# Antibody contacts with a DUF2283 domain-containing protein

The target is a DUF2283 domain-containing protein from an uncultured Methanobrevibacter species; the sequence used may be one domain of it. The site is formed mainly by strands bearing both charged and hydrophobic side chains. All structures and statements about binding here come from computation, not measurement.

Target sequence: MNQNKHFNLEFSYDTDVDSIFINIVDEYVYKESIELEEGIILDFDTNGIPVALEILDISSLFGIDKISFENIQDIQMKIKINSCINLELIMVLLVKDRKVKQELDKFIKNDINLPEMVCCSSI

Starting antibody Fv: VH: EVQLVESGGGLVQPGGSLRLSCAASGFTISNYWMHWVRQAPGKGLEWVAYINSKSGSTSYADSVKGRFTISADTSKNTAYLQMNSLRAEDTAVYYCAREPRFDTSPGEAWYWGQGTLVTVSS VL: DIQMTQSPSSLSASVGDRVTITCRASQSVLKFLAWYQQKPGKAPKLLIYSISSLQSGVPSRFSGSGSGTDFTLTISSLQPEDFATYYCQQHYEVPVTFGQGTKVEIK

A model of the two together, with the target as the first chain:
């Protein structure tokens, strides 16, 4: 049975390595990670709650200048766990002074048997 | 039940001011982008402004920038549009709409109120 | 600004007809494309979001398709209650913009 959970997020972008780390603001006890795709890593706590997302080479992934990731306007993350672990990420970036949406949708099989839930999170 | 109820419209002279309200129920406005969209008589839809009340971020259409101010009071779950220096071309039905910032509800992108009429005429 | 161009501006059709309305964006809007129905004196009603996803409570005779810059709303079998004006909307970037509308009249 799906459970609906909401969290506040914080993030940091490392310009030198072009990576973003997005995590829930609440304290958590890390348990394990999965890689949804090369360079896209999702962390879970001891209760199976998705607590952090890391994306490597993010400017290359989106084809957008690094400066846009230094000035992120909003992040929305939805994770649905059933037979698959599904990530939907929406970011609002500032591109040439315009607020513009970018999206990332990825999934992988739930081979680690995480409990079913829906987590909706944002900054 | 989700509801958006706009109020504050009316007849006003050019150069005058009005404040529109959008009272929300059935959801928390800080979880959504709140928008104003207007429609002049016999015309199409024109976006006016939005607010993210969690971050305080706002944006405005060029046609209203400097004259209109969008705001929100999260304790009252209400968004506002302060309209100053009104012109005849501002005559329209003004709709409040919500856009999901994140959503646990199935399938909704935008939800609209019923609108409030603003008439700017001498 | 992203300009949204709808075609046709108006059309007249019979109950049971298949109706197709097109919308072209001046640049890609990714998935951030919606279709609305508006009846006289009423607020716009969302029909389709994310190009092709049917909003809850909307009849299955409505469908959306397209990608990038070219989008289509289809009504497979027009009903009397489908008399309305239809708008496409991009919300990919600010300012949010709408097509000029397509008025559908029923004979």
């Amino acid at each position: 049975m799906n459970q609906n959970k909401h969290f506040n997020l914080e993030f940091s972008y490392d310009t030198d390595v072009d990576s973003i780390f997005i995590n829930i603001v609440d304290e958590y006890v890390y348990k394990e990670s999965i890689e949804l795709e090369e360079g896209i890593i999702l962390d879970f706590d001891t209760n199976g709650i998705p607590v952090a997302l890391e994306i490597l080479d993010i400017s290359s992934l989106f084809g957008i200048d690094k400066i846009s990731f230094e000035n992120i306007q909003d992040i929305q993350m939805k994770i649905k766990i059933n037979s698959c672990i599904n990530l939907e990420l929406i970011m609002v970036l500032l591109v040439k002074d315009r607020k513009v949406k970018q999206e990332l949708d990825k999934f992988i099989k739930n081979d680690i048997n995480l409990p079913e839930m829906v987590c909706c999170s944002s900054i | 039940e989700v509801q958006l109820v706009e109020s504050g419209g009316g007849l006003v002279q050019p150069g005058g001011s009005l404040r529109l309200s959008c009272a929300a129920s059935g959801f928390t406005i800080s979880n959504y982008w709140m928008h104003w969209v207007r429609q002049a008589p016999g015309k199409g839809l024109e976006w006016v402004a939005y607010i993210n009340s969690k971050s305080g971020s706002t944006s405005y259409a060029d046609s209203v920038k400097g004259r209109f101010t969008i705001s929100a009071d999260t304790s009252k779950n209400t968004a506002y549009l302060q309209m100053n220096s009104l012109r005849a071309e501002d005559t329209a039905v003004y709709y409040c709409a919500r856009e999901p910032r994140f959503d646990t509800s199935p399938g909704e992108a935008w939800y609209w109120g019923q609108g409030t009429l603003v008439t700017v005429s001498s | 600004d992203i300009q949204m161009t709808q075609s046709p501006s108006s059309l007249s059709a019979s109950v049971g007809d298949r109706v197709t309305i097109t919308c072209r964006a001046s640049q890609s809007v990714l998935k951030f494309l919606a279709w609305y129905q508006q009846k006289p004196g009423k607020a716009p009603k969302l029909l389709i979001y994310s190009i092709s996803s049917l909003q809850s409570g909307v009849p299955s005779r409505f469908s959306g398709s397209g990608s990038g810059t070219d989008f289509t709303l289809t009504i497979s079998s027009l009903q009397p209650e489908d008399f309305a004006t239809y708008y496409c909307q991009q919300h990919y970037e600010v300012p949010v913009t709408f097509g000029q509308g397509t008025k559908v009249e029923i004979k």

The prefixes H: and L: mark the antibody's heavy and light chains, and unprefixed residues belong to the target. Numbering is sequential along each chain. Each step mutates the best design so far and is compared with it, and only improvements are carried forward.

## CDR-H2 and CDR-L3

In step 1, predicted binding after H:Ser57Phe is sharply reduced. The CDR-H2 serine hydrogen-bonds to Lys99, as do nearby H:Tyr50, H:Thr58 and H:Ser59. The variant cannot be placed reliably on the target. Phenylalanine lacks the hydroxyl and probably crowds this polar cluster.

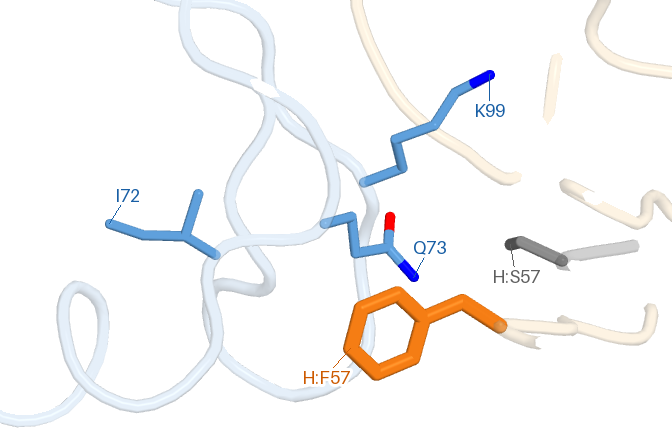
H:Ser57Phe near Ile72, Gln73 and Lys99, with the old side chain gray, the new one orange and target residues blue. Each close-up shows one of several predicted models, with close polar atoms joined by dashes; only those that persist from model to model count as bonds in the text.

In the L:Tyr92Leu variant of step 2, modelled recognition is poorer than in the best design so far. The CDR-L3 tyrosine rests against Val100 and hydrogen-bonds to Gln102. Leucine keeps the backbone bond to Lys101 and leans on that residue instead. L:Phe32 gains Ile90, while H:Ser59 releases Lys99. The lost hydrogen bonds may explain the decline in this setting.

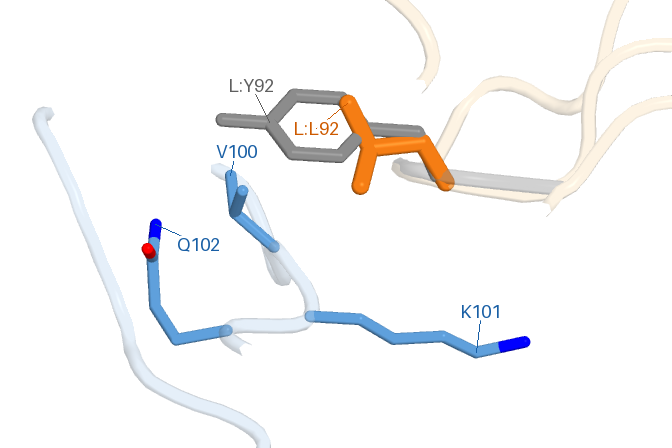
L:Tyr92Leu with Val100, Lys101 and Gln102.

## CDR-H3 and neighbouring loops

For step 3, calculations indicate that H:Trp33Phe, H:Asn52Leu, H:Ser57Glu and H:Glu99Arg together strongly disfavor complex formation. No dependable complex emerges. Originally, H:Trp33 covers Asp74 and Val92, H:Asn52 grazes Asp74, H:Ser57 bonds to Lys99, and H:Glu99 forms a salt bridge with Lys101. Placing arginine opposite that lysine is a plausible cause, though not an isolated one.

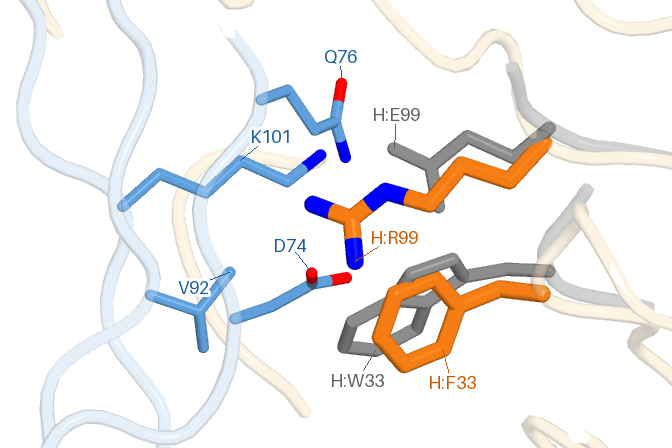
H:Trp33Phe and H:Glu99Arg overlaid on the earlier pose, with Asp74, Gln76, Val92 and Lys101.

Step 4, H:Glu99Gln, gives a large loss of predicted affinity. Glutamine is similar in size but uncharged, and the salt bridge with Lys101 dwindles to a marginal contact. The antibody shifts, separating H:Ser59 from Lys99 and H:Phe102 from His6, and breaking the H:Arg101 backbone bond to Gln76. The negative charge therefore appears to anchor the interface.

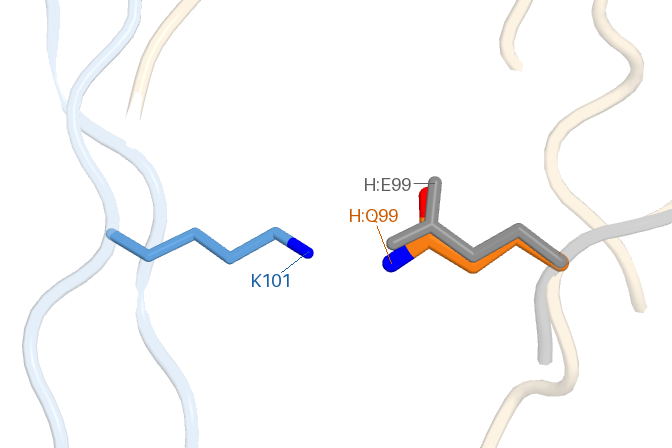
H:Glu99Gln with Lys101.

In step 5, predicted binding after H:Arg101Phe, H:Phe102Tyr, H:Thr104Phe and L:Glu93Met is greatly reduced. Beforehand, H:Arg101 pairs with Asp74 and bonds to Gln76 and Ile123. H:Phe102 lies against His6, Cys120 and Ser122, H:Thr104 against Asn4 and Cys120, and L:Glu93 against Val100. The variant's placement is too uncertain to reveal which mutation is responsible.

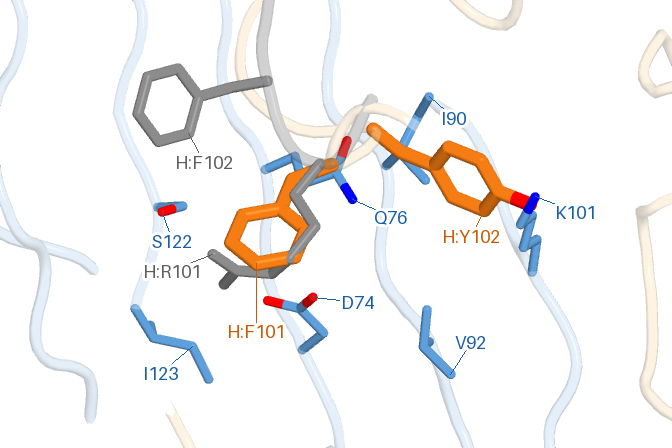
H:Phe102Tyr and H:Arg101Phe overlaid on the earlier pose, with Asp74, Gln76, Ile90 and Ser122 among the residues drawn.

In the step 6 variant, carrying H:Arg101Val, H:Phe102Thr, H:Asp103Ile and L:Tyr92Ser, modelled recognition is far poorer. H:Asp103 has no stable partner to lose, but the other mutations remove the charge facing Asp74 and the rings beside His6 and Val100. No reliable arrangement is found, so lost packing is only a possible explanation.

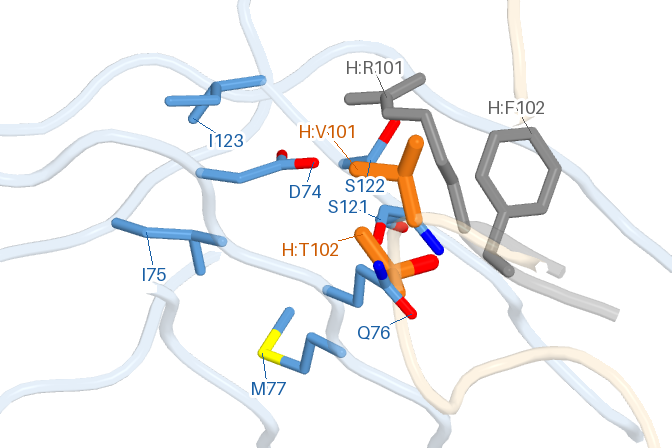
H:Phe102Thr and H:Arg101Val overlaid on the earlier pose, near Asp74, Gln76, Ser122 and Ile123.

For step 7, calculations indicate that H:Arg101Tyr, L:Tyr92Ser, L:Glu93Asp and L:Pro95Leu together favor complex formation, and all are carried forward. H:Tyr101 trades the Asp74 salt bridge and the arginine's hydrogen bonds for packing against Gln76. L:Ser92 keeps only the backbone bond to Lys101. L:Asp93 leaves Val100 and takes over the Arg98 salt bridge from L:Asp1, while L:Leu95 loses the proline's faint contact with Arg98.

The antibody also shifts, and H:Phe102 moves from His6 and Ser122 onto Met77, Lys78 and Glu88. This new seat may underlie the gain, but no single mutation can be credited.

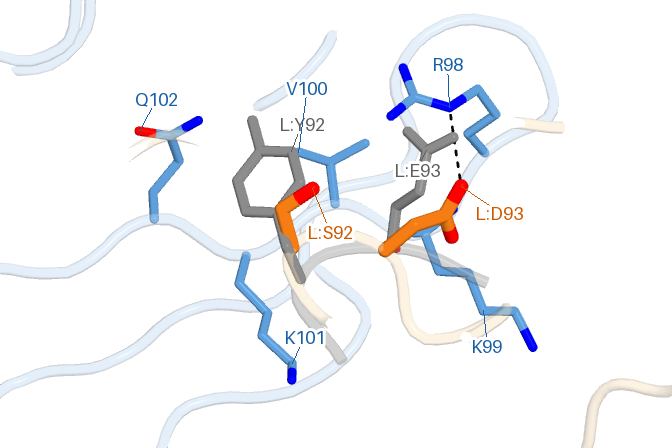
L:Tyr92Ser and L:Glu93Asp beside the target stretch from Arg98 to Gln102.

Step 8 combines H:Asn52Lys, H:Tyr101Leu, H:Phe102Leu and L:Asp93Glu, leaves predicted affinity about level, and is not retained. H:Lys52 turns a hydrogen bond with Asp74 into a salt bridge, and L:Glu93 still pairs with Arg98. H:Leu101 stays against Gln76, and H:Leu102 covers the same patch as phenylalanine, spanning Gln76 to Lys78 and Glu88 to Ile90. Aromatic rings thus seem dispensable here. H:Trp33 releases Asp74 and H:Thr104 releases Glu88, perhaps cancelling any benefit.

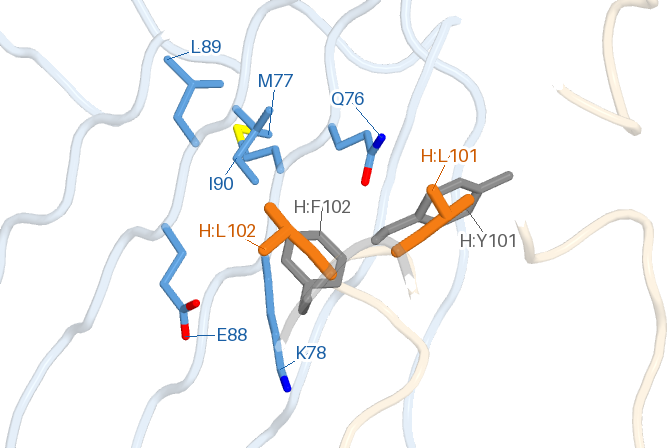
H:Phe102Leu and H:Tyr101Leu, with the old binder overlaid on the new pose, near Gln76, Lys78, Glu88 and Ile90.

## CDR-L1 and the heavy-chain loops

In step 9, predicted binding after L:Lys31Arg is improved, and the mutation is kept. This CDR-L1 position retains its salt bridge with Glu103 and now also packs against that residue, although L:His91 loses a hydrogen bond to Lys101. Arginine's broad, flat guanidinium group probably fits the glutamate more closely while preserving the charge.

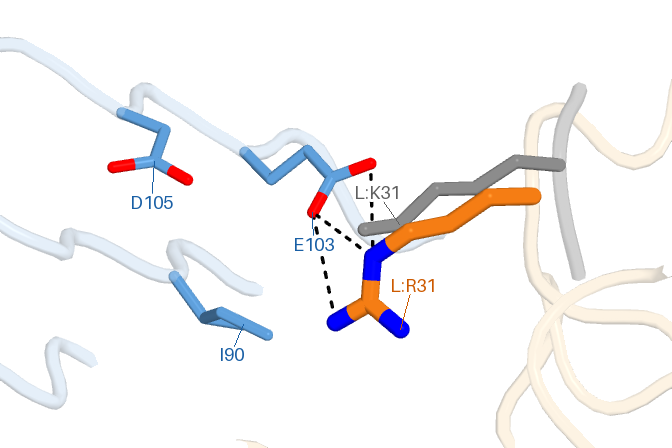
L:Lys31Arg with Ile90, Glu103 and Asp105.

In the step 10 variant, with H:Trp33His, H:Lys54Met, H:Ser105Trp and L:Val94Trp, modelled recognition is much poorer. The variant finds no convincing position. In its parent, H:Trp33 bonds to Asp74 and covers Ile90 and Lys101, H:Lys54 bonds to Asn8 and Ser122, H:Ser105 bonds to Lys78, and L:Val94 sits against Lys99. Lost polar contacts and crowding by the new tryptophans could both contribute.

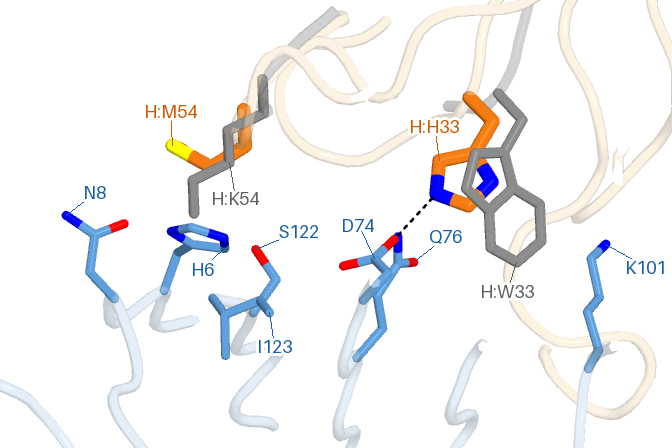
H:Trp33His and H:Lys54Met near Asn8, Asp74, Lys101 and Ser122.

For step 11, calculations indicate that H:Asn52Ser, H:Phe102Tyr, H:Ser105Pro and L:Asp93Leu strongly disfavor complex formation. They alter the partners of Asp74, the patch around Met77, Lys78 and Arg98, respectively, and no trustworthy complex results. Proline cannot supply serine's hydroxyl, nor leucine a salt bridge. H:Tyr102 also appears in step 5, but is never tested alone.

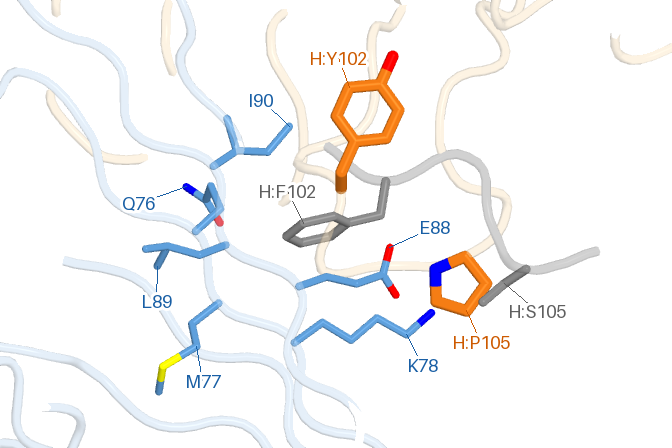
H:Phe102Tyr and H:Ser105Pro overlaid on the earlier pose, near Gln76, Met77, Lys78 and Glu88.

## CDR-L3 and the surrounding contacts

Step 12, comprising H:Asn52Ser, L:Ser92Leu, L:Asp93Glu and L:Leu95Glu, gives a gain in predicted affinity and becomes the best design so far. H:Ser52 preserves the bond to Asp74, so this mutation is tolerable despite step 11. L:Leu92 adds packing against Val100, and L:Val94 reaches Val92. L:Glu93 maintains the Arg98 salt bridge, and L:Glu95 joins it where leucine had no steady partner.

Better charge and shape matching along this strand probably helps. Leucine at L:92 is unfavorable in step 2, but there it replaces tyrosine in a different setting.

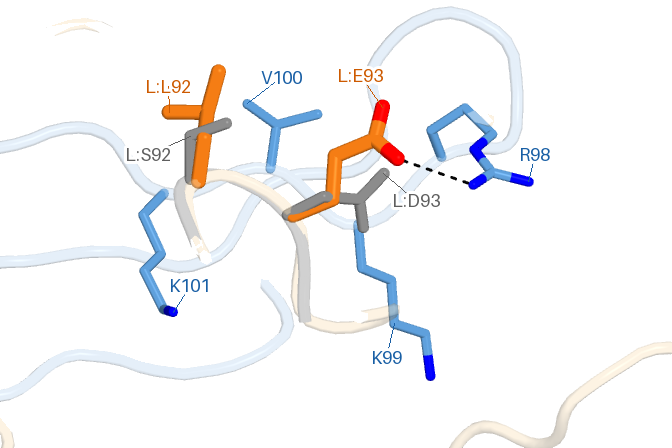
L:Asp93Glu and L:Ser92Leu with Arg98, Lys99, Val100 and Lys101.

In step 13, predicted binding after H:Asn31Asp, H:Lys54Gly, H:Phe102Ile and L:Glu93Met is reduced. H:31 only brushes His6 in either form. Glycine gives up the bonds to Asn8 and Ser122, and methionine lies against Arg98 and Val100 without a salt bridge. H:Ile102 retains only Lys78 and Glu88 from the phenylalanine's patch, suggesting that its branching near the backbone fits less well than leucine's shape.

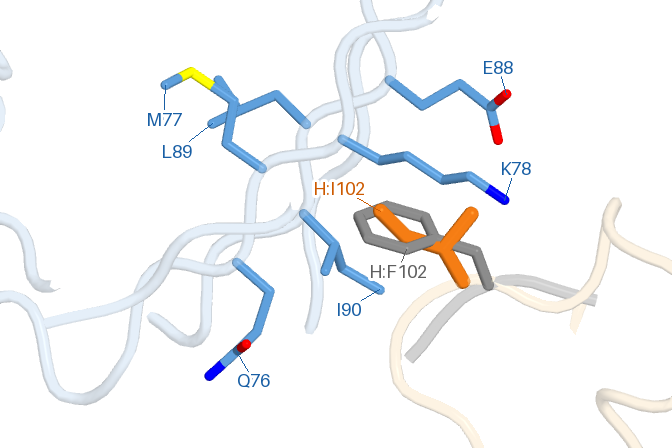
H:Phe102Ile near Gln76, Met77, Lys78, Glu88, Leu89 and Ile90.

In the step 14 variant, with H:Lys54Asn, H:Thr58Val, H:Tyr101Val and L:Arg31Gly, modelled recognition is poorer. H:Val58 keeps the backbone bond to Lys99, and H:Val101 contacts Ile90 as well as Gln76. However, H:Asn54 holds Ser122 without Asn8, L:Gly31 abandons Glu103, and L:Phe32 leaves Ile90. Given step 9, the missing arginine is a likely contributor.

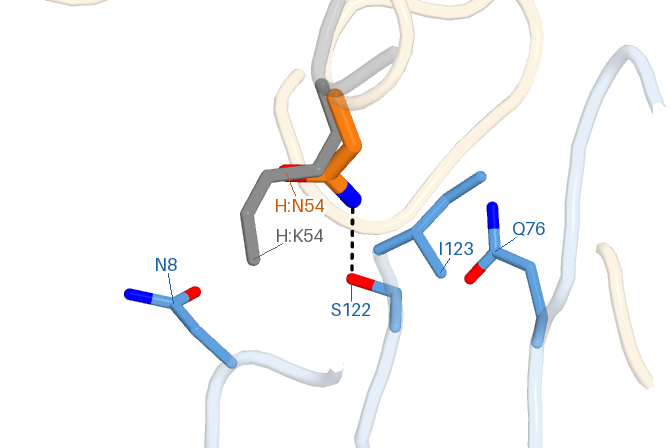
H:Lys54Asn with Asn8, Gln76, Ser122 and Ile123.

For step 15, calculations indicate that H:Thr58Gln, H:Tyr101Thr, H:Phe102His and L:Leu92Asp strongly disfavor complex formation. H:Gln58 and H:Thr101 preserve their contacts with Lys99 and Gln76. H:His102 merely skims the phenylalanine's patch, L:Asp92 loses Val100, and both H:Trp33 and L:Phe32 come away from Ile90. A new salt bridge between L:Arg31 and Asp105 apparently cannot offset the lost hydrophobic packing.

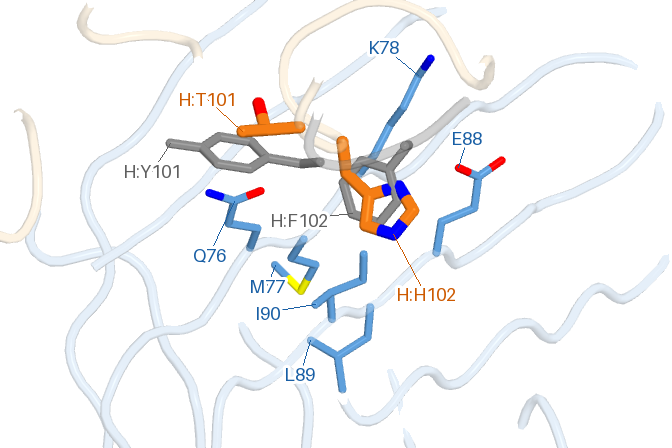
H:Phe102His and H:Tyr101Thr near Gln76, Lys78, Glu88 and Ile90.

Step 16, with H:Ser52Tyr, H:Ser59Arg, H:Phe102Lys and L:Glu95Trp, gives a large loss of predicted affinity and no credible bound structure. The mutations remove small hydrogen-bonding partners of Asp74 and Lys99, the ring beside Met77, and an acid facing Arg98. The new positive charges would lie near Lys99 and Lys78, where repulsion is plausible.

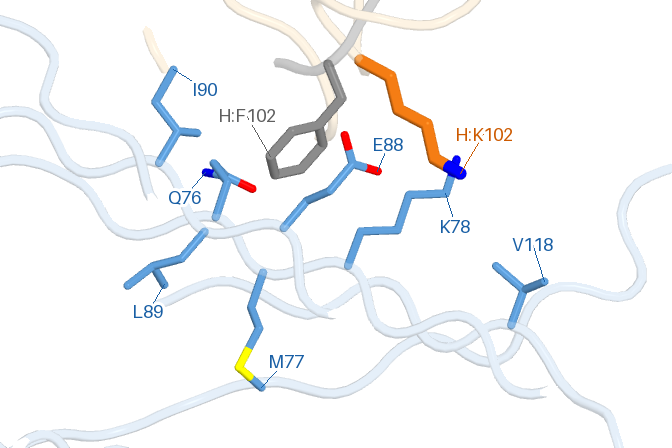
H:Phe102Lys overlaid on the earlier pose, near Met77, Lys78, Glu88 and Ile90.

In step 17, predicted binding after H:Tyr50Ile, H:Ser105His, L:Phe32Leu and L:Leu92Tyr is essentially unchanged, and the variant is set aside. H:Ile50 loses only faint contacts with Asp74 and Val92, and H:His105 bonds to Glu88 instead of Lys78. L:Leu32 keeps Lys101 but loses Ile90 and Glu103, while L:Tyr92 lies against both Val100 and Lys101. H:Trp33 and H:Ser52 release Asp74, and H:Thr58 releases Lys99. The contacts do not readily explain why these losses cost so little.

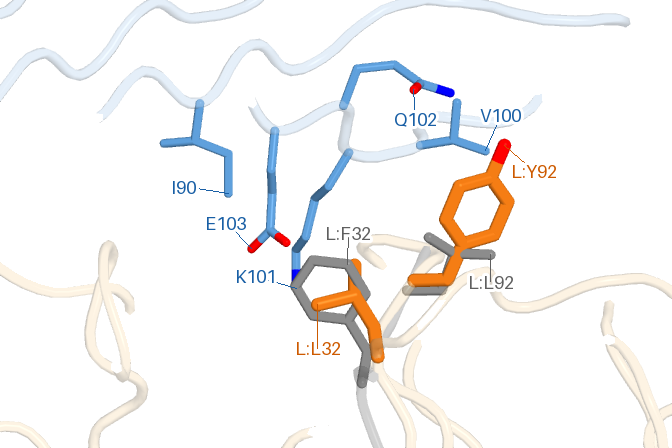
L:Leu92Tyr and L:Phe32Leu with Ile90, Val100, Lys101, Gln102 and Glu103.

## The resulting interface

The overall best design comes from step 12. Its predicted binding is far better than that of the starting antibody, and its interface is modelled with confidence. It carries H:Asn52Ser, H:Arg101Tyr, L:Lys31Arg, L:Tyr92Leu and L:Pro95Glu, with L:93 back at its original glutamate.

Final sequence: VH: EVQLVESGGGLVQPGGSLRLSCAASGFTISNYWMHWVRQAPGKGLEWVAYISSKSGSTSYADSVKGRFTISADTSKNTAYLQMNSLRAEDTAVYYCAREPYFDTSPGEAWYWGQGTLVTVSS VL: DIQMTQSPSSLSASVGDRVTITCRASQSVLRFLAWYQQKPGKAPKLLIYSISSLQSGVPSRFSGSGSGTDFTLTISSLQPEDFATYYCQQHLEVEVTFGQGTKVEIK

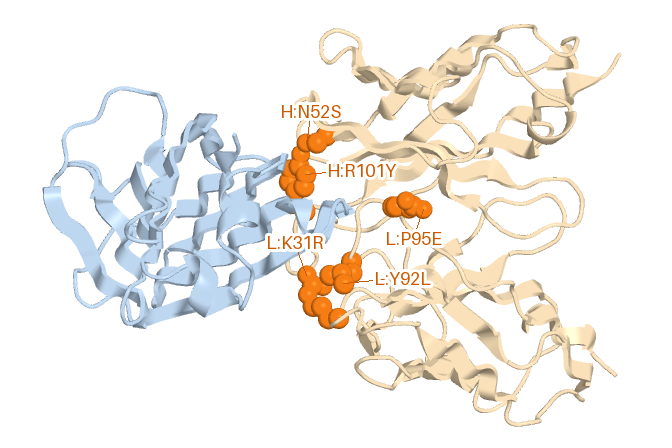
The final complex, with the target pale blue, the binder pale orange and side chains that differ from the start as orange spheres.

## What the target wants from a binder

The predictions favor charge matching along the strand from Arg98 to Glu103. The clearest evidence, from single mutations, supports glutamate at H:99 opposite Lys101 and arginine at L:31 opposite Glu103. Combined mutations also support acids at L:93 and L:95 around Arg98, and L:92 and L:94 pair with this strand through their backbones.

The favored design covers the surface around Met77 and Ile90 with phenylalanine at H:102, where leucine also fits, with H:Trp33 sharing Ile90. Tyrosine or leucine at H:101 suits Gln76, and either at L:92 can cover Val100. Small polar residues at H:52, H:57 and H:59 serve Asp74 and Lys99, while H:Lys54 reaches Asn8 and Ser122.

The predictions argue against neutralizing H:99 or placing a bulky hydrophobe at H:57. Less certainly, because these changes only occur in combination, they disfavor polar, charged or beta-branched residues at H:102 and glycine at H:54 or L:31.